The nanobody in this study covered a patch of helix, loop and strand on a DUF493 domain-containing protein from Phycisphaerae. Every structure and binding effect described here was predicted by computation, not measured.

Target sequence: MNNEMSSARPNFEYPCAWGYSLIAGQESHIHLAIRQTFGQHPVQIGELRKSSGGRWCAVNVDTTVTDESQRKSFLETLRKCVGIRYVL

Starting nanobody: QVQLQESGGGLVQAGGSLRLSCAASGRTLSTYTRGWFRQAPGKEREFVAAVSSDAAIIYNADSVKGRFTISRDNAKNTVSLQMNSLKPEDTAVYYCAAAEEETLTTEEYDYWGQGTQVTVSS

A model of the two together, with the target as the first chain:
């Protein structure tokens, strides 16, 4: 999913596919954040990407969201997780 | 002593399907992350797919997303990889592996199988 489906436009039809990009300094923080945020909610995780200098790593997380509240709650929770620098 | 054994490899035409299976013995791996990696001649071993112990988190390399499906059966101590829409680029030796922690990093996997050859002809 890309930002064309962001809150700046009229309603998405739910449930729908939604994706987040997580950026952290350590891979372990990414896995912890995913577990803390999604629990038993099914997610699909893409390849681990690393900066050329190794200072950050990133993954894409894809899931299905049932409504806007859940979509925003996932985003807010991910952003508060220890070691997560950015969630896009 | 943990042993992992892959099965289901072989020769298939492009566009075809194969299902790989990996049986584990010596230890129940129900709390482990189970994964698949592959290595083509002259290339480094690369991550393909993994599944968390509770199956809630599915990891897929971008190159196989939508085509390969990983699943696990803890009662049988097995992990499987359904490979659909196969391409010649998928030709490789496929290895199953297990890690105590959730990880996509090859070096973090503790147990490895011997590998099974998958060859996709055009």
């Amino acid at each position: 999913m890309n930002n064309e489906m962001s809150s700046a436009r009229p309603n998405f039809e739910y449930p729908c596919a939604w994706g987040y990009s997580l950026i952290a300094g350590q891979e372990s923080h990414i896995h912890l954040a995913i577990r803390q945020t999604f629990g038993q909610h099914p997610v699909q995780i893409g390849e681990l990407r690393k900066s050329s200098g190794g200072r950050w790593c990133a993954v894409n997380v894809d899931t299905t969201v049932t409504d806007e509240s859940q979509r925003k709650s996932f985003l807010e929770t991910l952003r508060k997780c220890v070691g997560i620098r950015y969630v896009l | 002593q943990v042993q992992l054994q892959e099965s289901g490899g072989g020769l298939v035409q492009a566009g075809g399907s194969l299902r790989l299976s990996c049986a584990a013995s010596g230890r129940t791996l129900s709390t482990y992350t189970r994964g698949w990696f592959r290595q083509a001649p002259g290339k480094e071993r690369e991550f393909v797919a993994a599944v968390s112990s509770d199956a809630a988190i599915i990891y897929n390399a971008d190159s196989v997303k939508g085509r390969f499906t990983i699943s696990r059966d803890n009662a049988k101590n097995t992990v499987s990889l359904q490979m659909n829409s196969l391409k010649p680029e998928d030709t490789a030796v496929y290895y199953c592996a297990a890690a105590e922690e959730e990880t996509l990093t090859t070096e973090e996997y503790d147990y490895w199988g011997q590998g099974t050859q998958v060859t996709v002809s055009s």

Residues are numbered sequentially along each chain. The target's helix presented Glu27, His31, Ile34 and Arg35, and a loop led to a strand containing Val43 and Ile45. The nanobody's Ala56, Ile58 and Asn60 formed backbone hydrogen bonds with that strand, while CDR3 met the helix. Each mutant was made from, and compared with, the best design so far, called the template.

## Mutant 1: E102V

With E102V included, the binder was predicted to underperform the template. Glu102 in CDR3 had rested against the target's His31 and formed a salt bridge with Arg35. Valine is shorter and uncharged, so it cannot make that bridge, and the mutant could not be placed reliably.

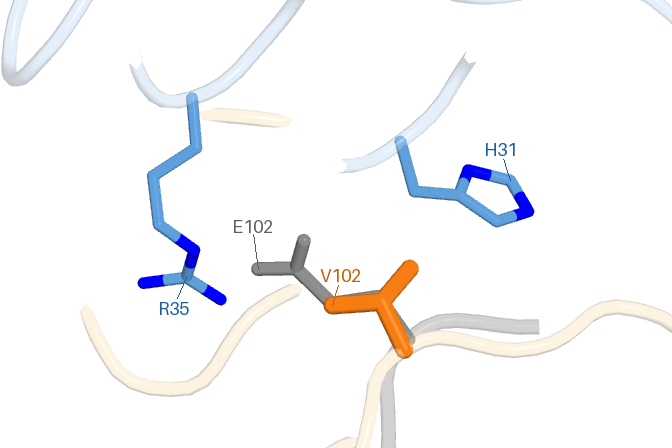
E102V (old side chain gray, new orange) is shown with the target's His31 and Arg35 (blue). Each close-up shows one of several predicted models, with close polar atoms joined by dashes; the text follows the consensus of the predictions, so the two can differ.

## Mutant 2: A56S

A56S was expected to leave affinity about the same. In CDR2, serine kept alanine's contact with the target's Gln40 and its backbone bond to Val43. Its hydroxyl added a hydrogen bond to Arg35, but the binder's Thr103 lost one to Glu27. The template stayed.

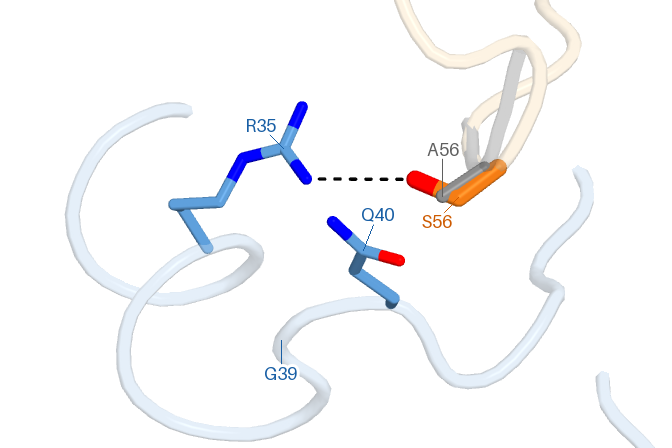
A56S is shown with the target's Arg35, Gly39 and Gln40.

## Mutant 3: S53W and L104F

Modelling placed S53W with L104F above the template, and both were carried forward. In CDR3, Leu104 had touched the target's Leu48; phenylalanine also reached His31 and Val59, keeping the backbone bond to Glu27. Trp53 in CDR2 only grazed Arg35 and Gln40, where serine had made no lasting contact. Elsewhere, the binder's Ser52 gained a hydrogen bond to Arg35 and Ile58 met Gln44, while Asp54 and Thr103 lost hydrogen bonds. The ring's broader coverage is a plausible explanation, although neither substitution was tested alone.

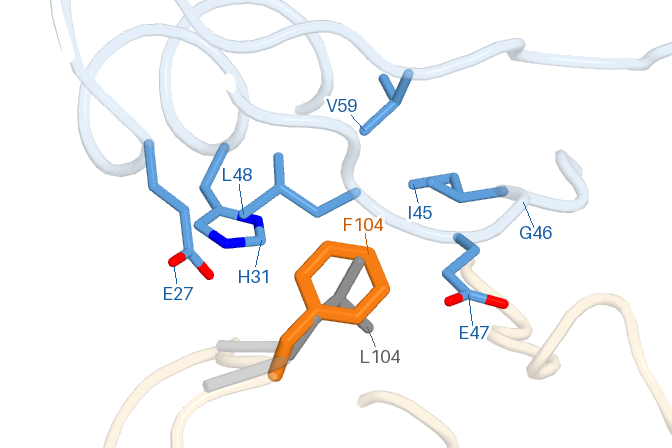
L104F is shown with target residues including His31, Leu48 and Val59.

## Mutant 4: D54L and A56S

After D54L and A56S, predicted binding fell sharply, and no dependable complex emerged. A56S had been harmless in the earlier template, so suspicion fell on leucine, which removed the salt bridge between Asp54 in CDR2 and the target's Arg35.

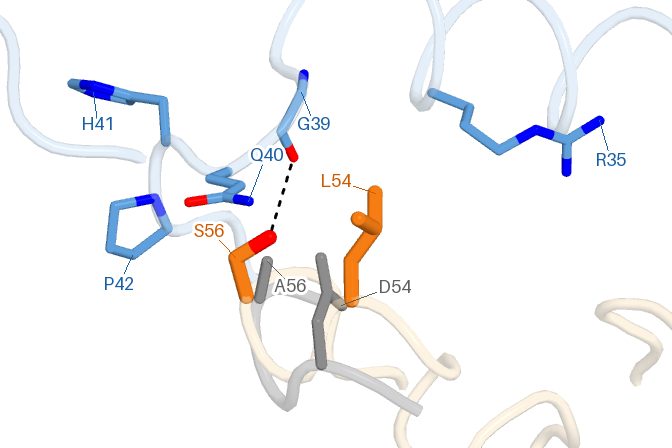
D54L and A56S are shown with target residues including Arg35 and Gln40.

## Mutant 5: D54E and F104V

The D54E and F104V mutant was expected to bind far less avidly than the template. Its placement was uncertain. Glutamate kept the charge facing the target's Arg35 but lengthened the side chain, while valine gave up the ring that spanned His31, Leu48 and Val59. Either could have been responsible.

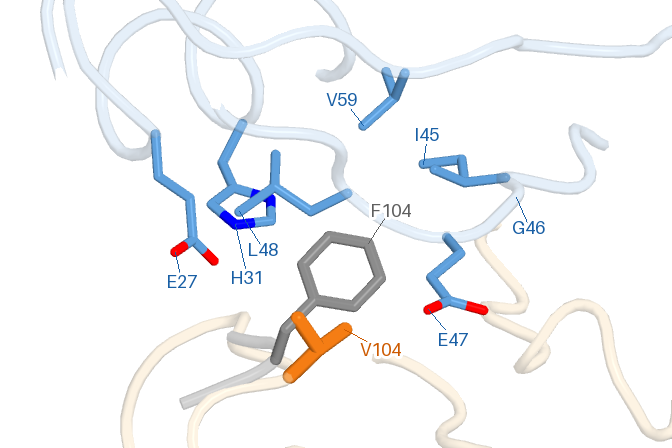
F104V, laid onto the template's pose, is shown with the target's His31, Leu48 and Val59.

## Mutant 6: Y59N and F104V

With Y59N and F104V together, the binder was predicted to fall far short of the template. Tyr59 in CDR2 had hydrogen-bonded to the target's His31 and lain against it and Ile45. Removing two rings beside His31 probably stripped away too much packing, and the model found no convincing fit.

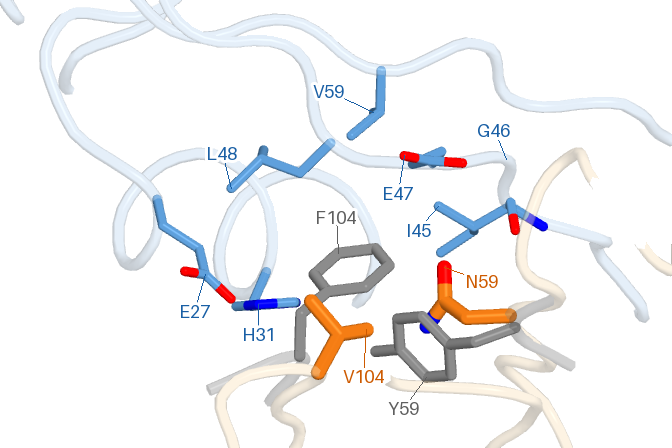
Y59N and F104V, laid onto the template's pose, are shown with the target's His31, Ile45 and Leu48.

## Mutant 7: E102D

E102D was expected to lower affinity. Aspartate retained the charge that had paired Glu102 with the target's Arg35, but is one carbon shorter. Reach may have mattered in this template, though the modelled complex was too uncertain to tell.

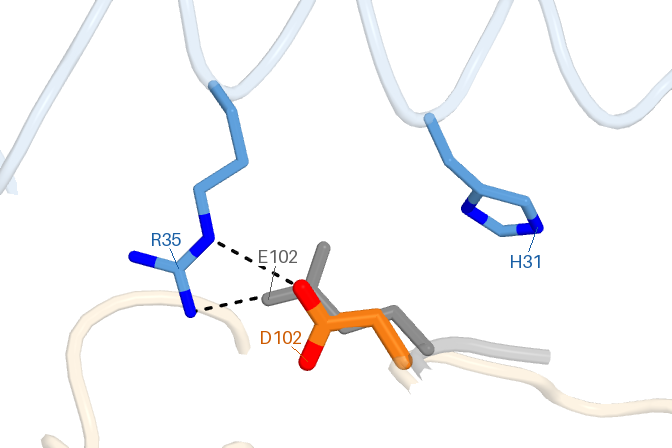
E102D is shown with the target's His31 and Arg35.

## Mutant 8: E102S and T105G

The prediction put E102S with T105G far below the template, with no trustworthy binding geometry. Serine removed the charge facing the target's Arg35, and glycine removed the hydroxyl of Thr105, which had hydrogen-bonded to Glu27. CDR3 presumably lost its hold at both ends of this helical patch.

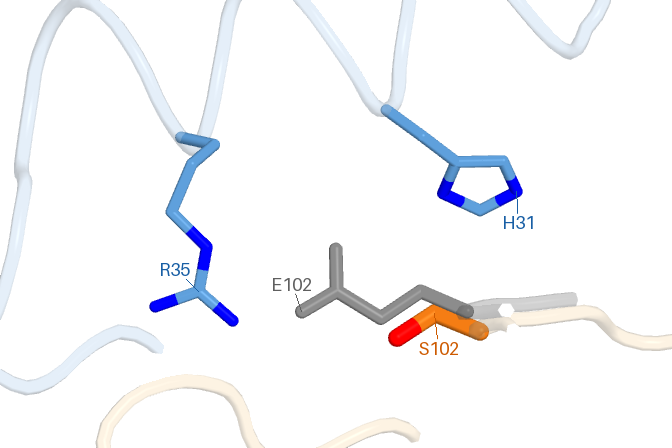
E102S is shown with the target's His31 and Arg35.

## Mutant 9: I57F

After I57F, computed binding improved greatly, and this mutant became the template. Ile57 in CDR2 had sat between helix and strand, against the target's Ile34, Arg35, Val43 and Ile45. Phenylalanine kept those partners and reached Phe38, apparently filling this largely hydrophobic site better. The binder's Phe104 also gained packing against Glu27, although Ser52 lost its bond to Arg35 and Tyr59 its packing against His31.

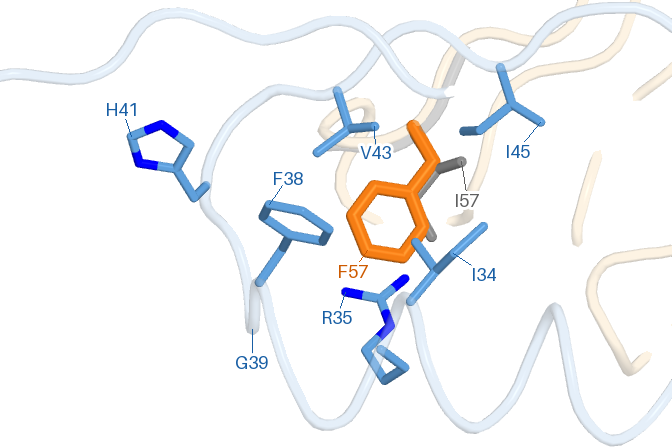
I57F is shown with the target's Ile34, Arg35, Phe38, Val43 and Ile45.

## Mutant 10: L29S and A56N

The L29S and A56N mutant was predicted to bind much as the template did. Position 29 in CDR1 made no lasting target contact with either side chain. Asn56 preserved alanine's contacts and added a hydrogen bond to the backbone of the target's Gln40, without evident benefit. Neither substitution was kept.

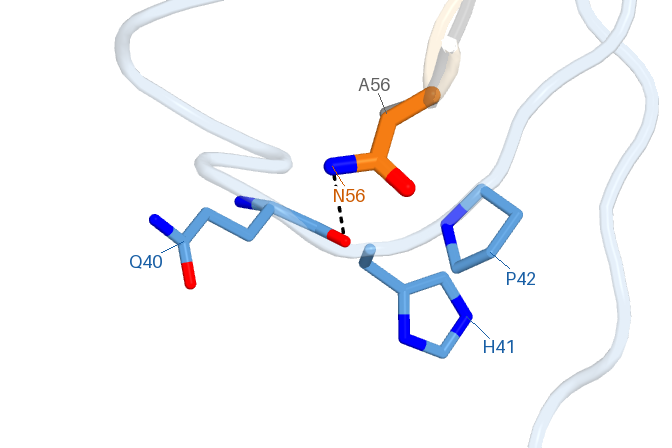
A56N is shown with the target's Gln40, His41 and Pro42.

## Mutant 11: S52D and E102V

Carrying S52D and E102V, the binder was expected to underperform the template badly. Ser52 in CDR2 had only brushed the target's Arg35. An acid there might have replaced the salt bridge removed by E102V, but no reliable complex formed to suggest such a rescue.

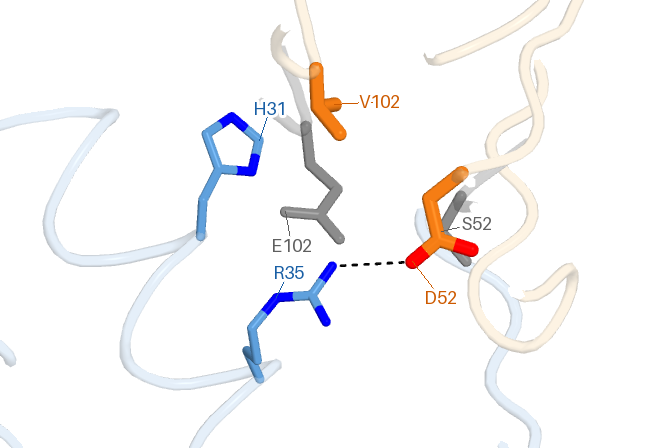
S52D and E102V are shown with the target's His31 and Arg35.

## Mutant 12: S52N and F104L

S52N with F104L was expected to lower affinity steeply, and the binder's position became uncertain. Phe104 had by then covered the target's Glu27, His31, Gly46, Leu48 and Val59, whereas the original leucine had leaned only on Leu48. Losing the ring was a likely cause, though the bulkier Asn52 near Arg35 may have contributed.

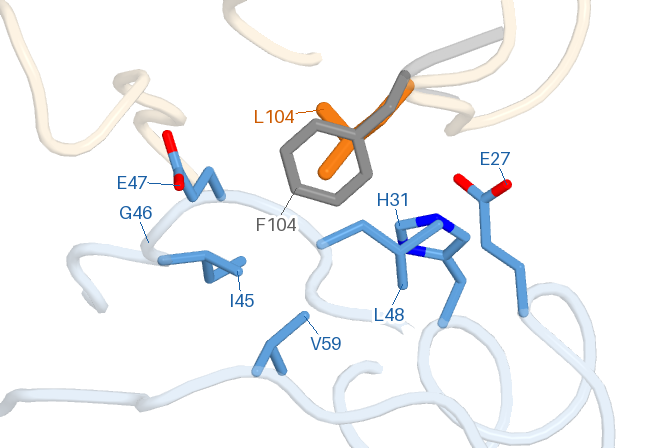
F104L is shown with target residues including Glu27, His31, Leu48 and Val59.

## Mutant 13: I58F

Modelling placed I58F level with the template, which was retained. Both side chains lay against the target's Gln44, and the backbone bonds to Val43 and Ile45 persisted. This CDR2 position seemed to work mainly through its backbone.

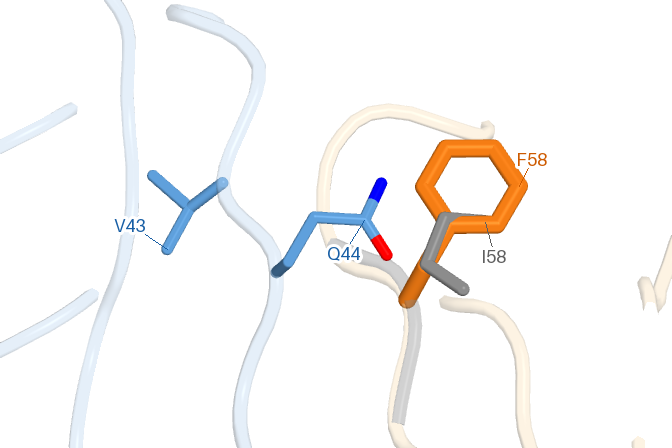
I58F is shown with the target's Val43 and Gln44.

## Mutant 14: F57Y

After F57Y, predicted binding was essentially unchanged. Tyrosine lost contact with the target's Phe38 but kept the other packing and hydrogen-bonded to the backbones of Ile34 and Gly39. The exchange appeared even, and phenylalanine stayed.

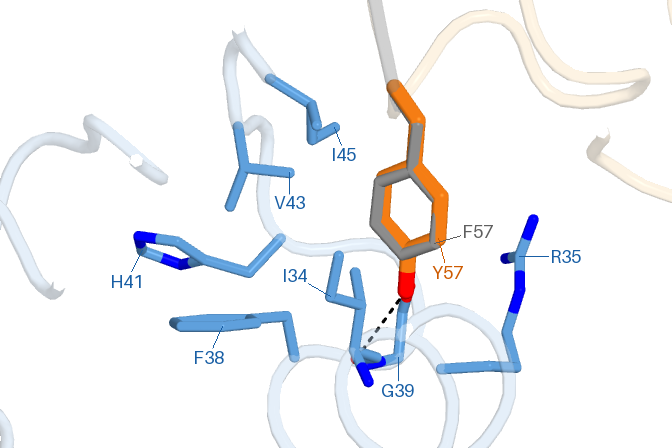
F57Y is shown with target residues including Ile34, Phe38 and Gly39.

## Mutant 15: E102D and E108L

The E102D and E108L mutant was predicted to bind more avidly than the template, and replaced it. Asp102 still touched the target's His31 but lost the Arg35 salt bridge, while position 108 in CDR3 had no steady target contact before or after. The binder's Tyr59 regained packing against His31, and Thr103 its bond to Glu27. These contacts did not fully explain the gain. E102D alone had fared worse before Phe57 arrived, so the difference could have come from E108L, the changed template or both.

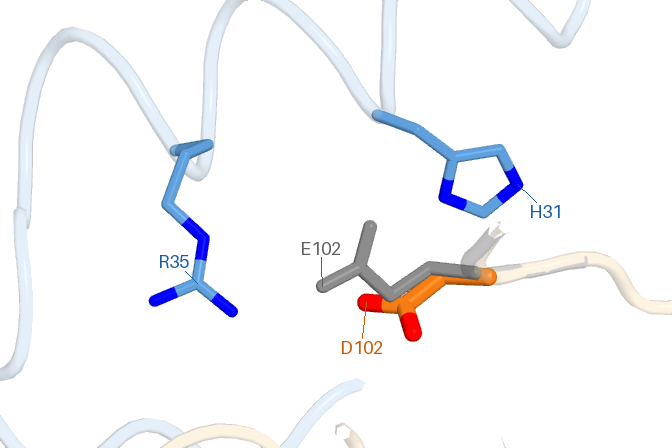
E102D is shown with the target's His31 and Arg35.

## Mutant 16: T33L

With T33L included, the binder was predicted to trail the template by a wide margin, and could not be positioned with confidence. Thr33 in CDR1 had no steady target contact, so the interface offered no explanation. The larger leucine may have disturbed the nanobody's own loops.

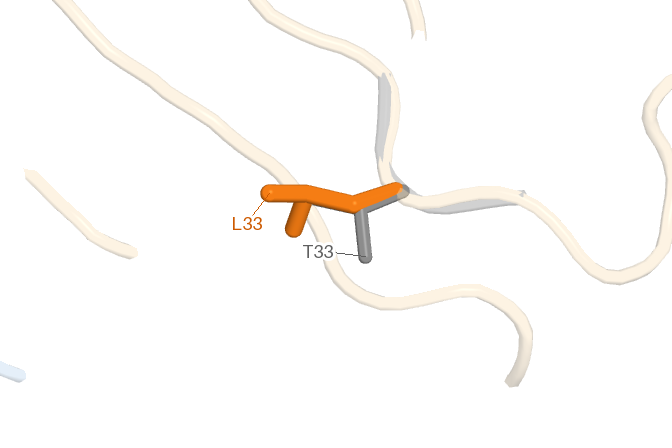
T33L is shown laid onto the template's pose, with no target residue close enough to draw.

## Mutant 17: F104S

F104S was expected to reduce affinity severely. Serine merely skimmed the target's Glu27 and His31, losing the backbone bond to Glu27 and the ring's packing against Gly46, Glu47, Leu48 and Val59. The binder's Asp102 traded its His31 contact for a salt bridge with Arg35, which evidently did not compensate. This single substitution gave the clearest evidence for the ring's value.

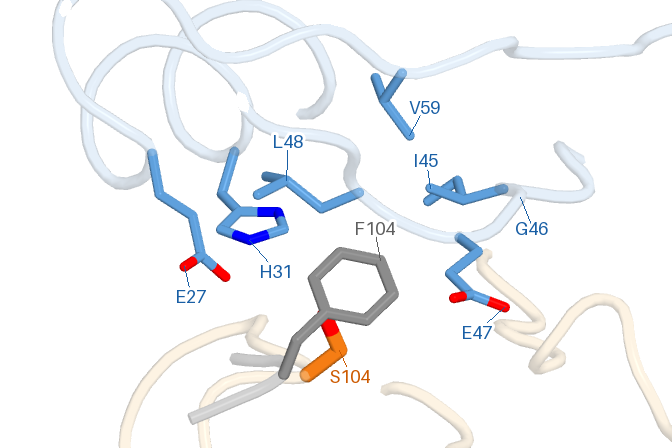
F104S is shown with target residues including Glu27, His31, Leu48 and Val59.

## Mutant 18: F57A and Y59S

The computation ranked F57A with Y59S far below the template and yielded no credible complex. Phe57 had filled the site between the target's helix and strand, and Tyr59 had covered His31 and Ile45. The small replacements probably left both surfaces bare, though their separate costs were unknown.

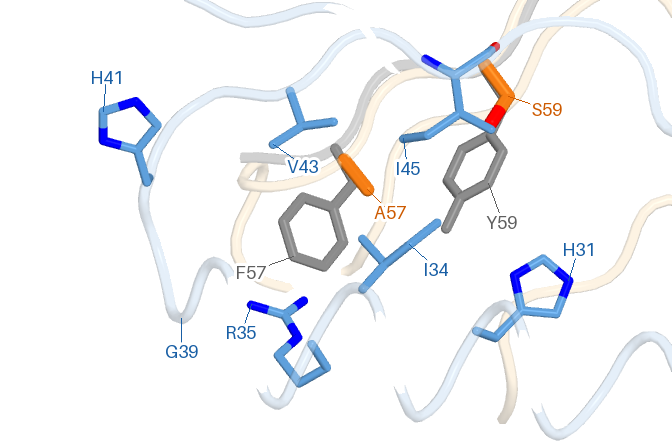
F57A and Y59S, laid onto the template's pose, are shown with the target's His31, Ile34, Val43 and Ile45.

## The final design

Mutant 15 was the best overall. It carried S53W, I57F, E102D, L104F and E108L, had a confidently modelled interface, and was predicted to bind far better than the starting nanobody.

Final sequence: QVQLQESGGGLVQAGGSLRLSCAASGRTLSTYTRGWFRQAPGKEREFVAAVSWDAAFIYNADSVKGRFTISRDNAKNTVSLQMNSLKPEDTAVYYCAAAEEDTFTTELYDYWGQGTQVTVSS

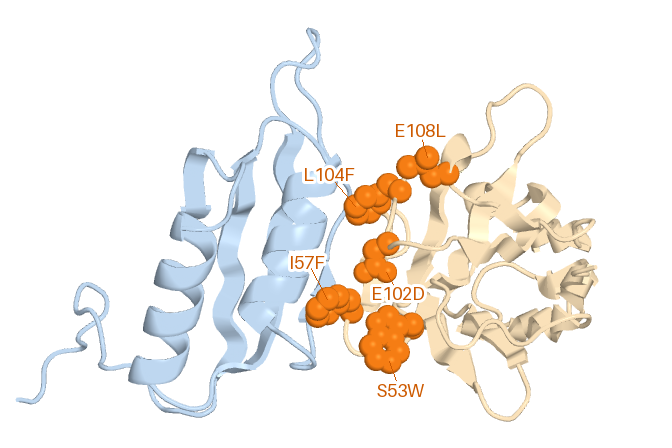
The final complex shows the target in pale blue, the binder in pale orange and the side chains changed from the start as orange spheres.

The predictions favored aromatic side chains at two binder positions: phenylalanine or tyrosine at 57, between the target's helix and strand, and phenylalanine at 104, across His31, Leu48 and Val59. Around them, the best design kept Tyr59 against His31 and Ile45, Asp54 paired with Arg35, and Thr103 and Thr105 bonded to Glu27. Binder positions 56, 58 and 60 held the strand through their backbones, and 56 and 58 tolerated other side chains without gain. Position 102 did best with an acid, its preferred length apparently depending on context.

The predictions argued against shrinking Phe104, removing the charge at 102 or putting leucine at 33. Changes at 52, 54, 59 and 105 also fared poorly, but only in pairs, so the case for leaving them alone was less certain. Overall, the modelled target rewarded fuller aromatic packing more than extra hydrogen bonds.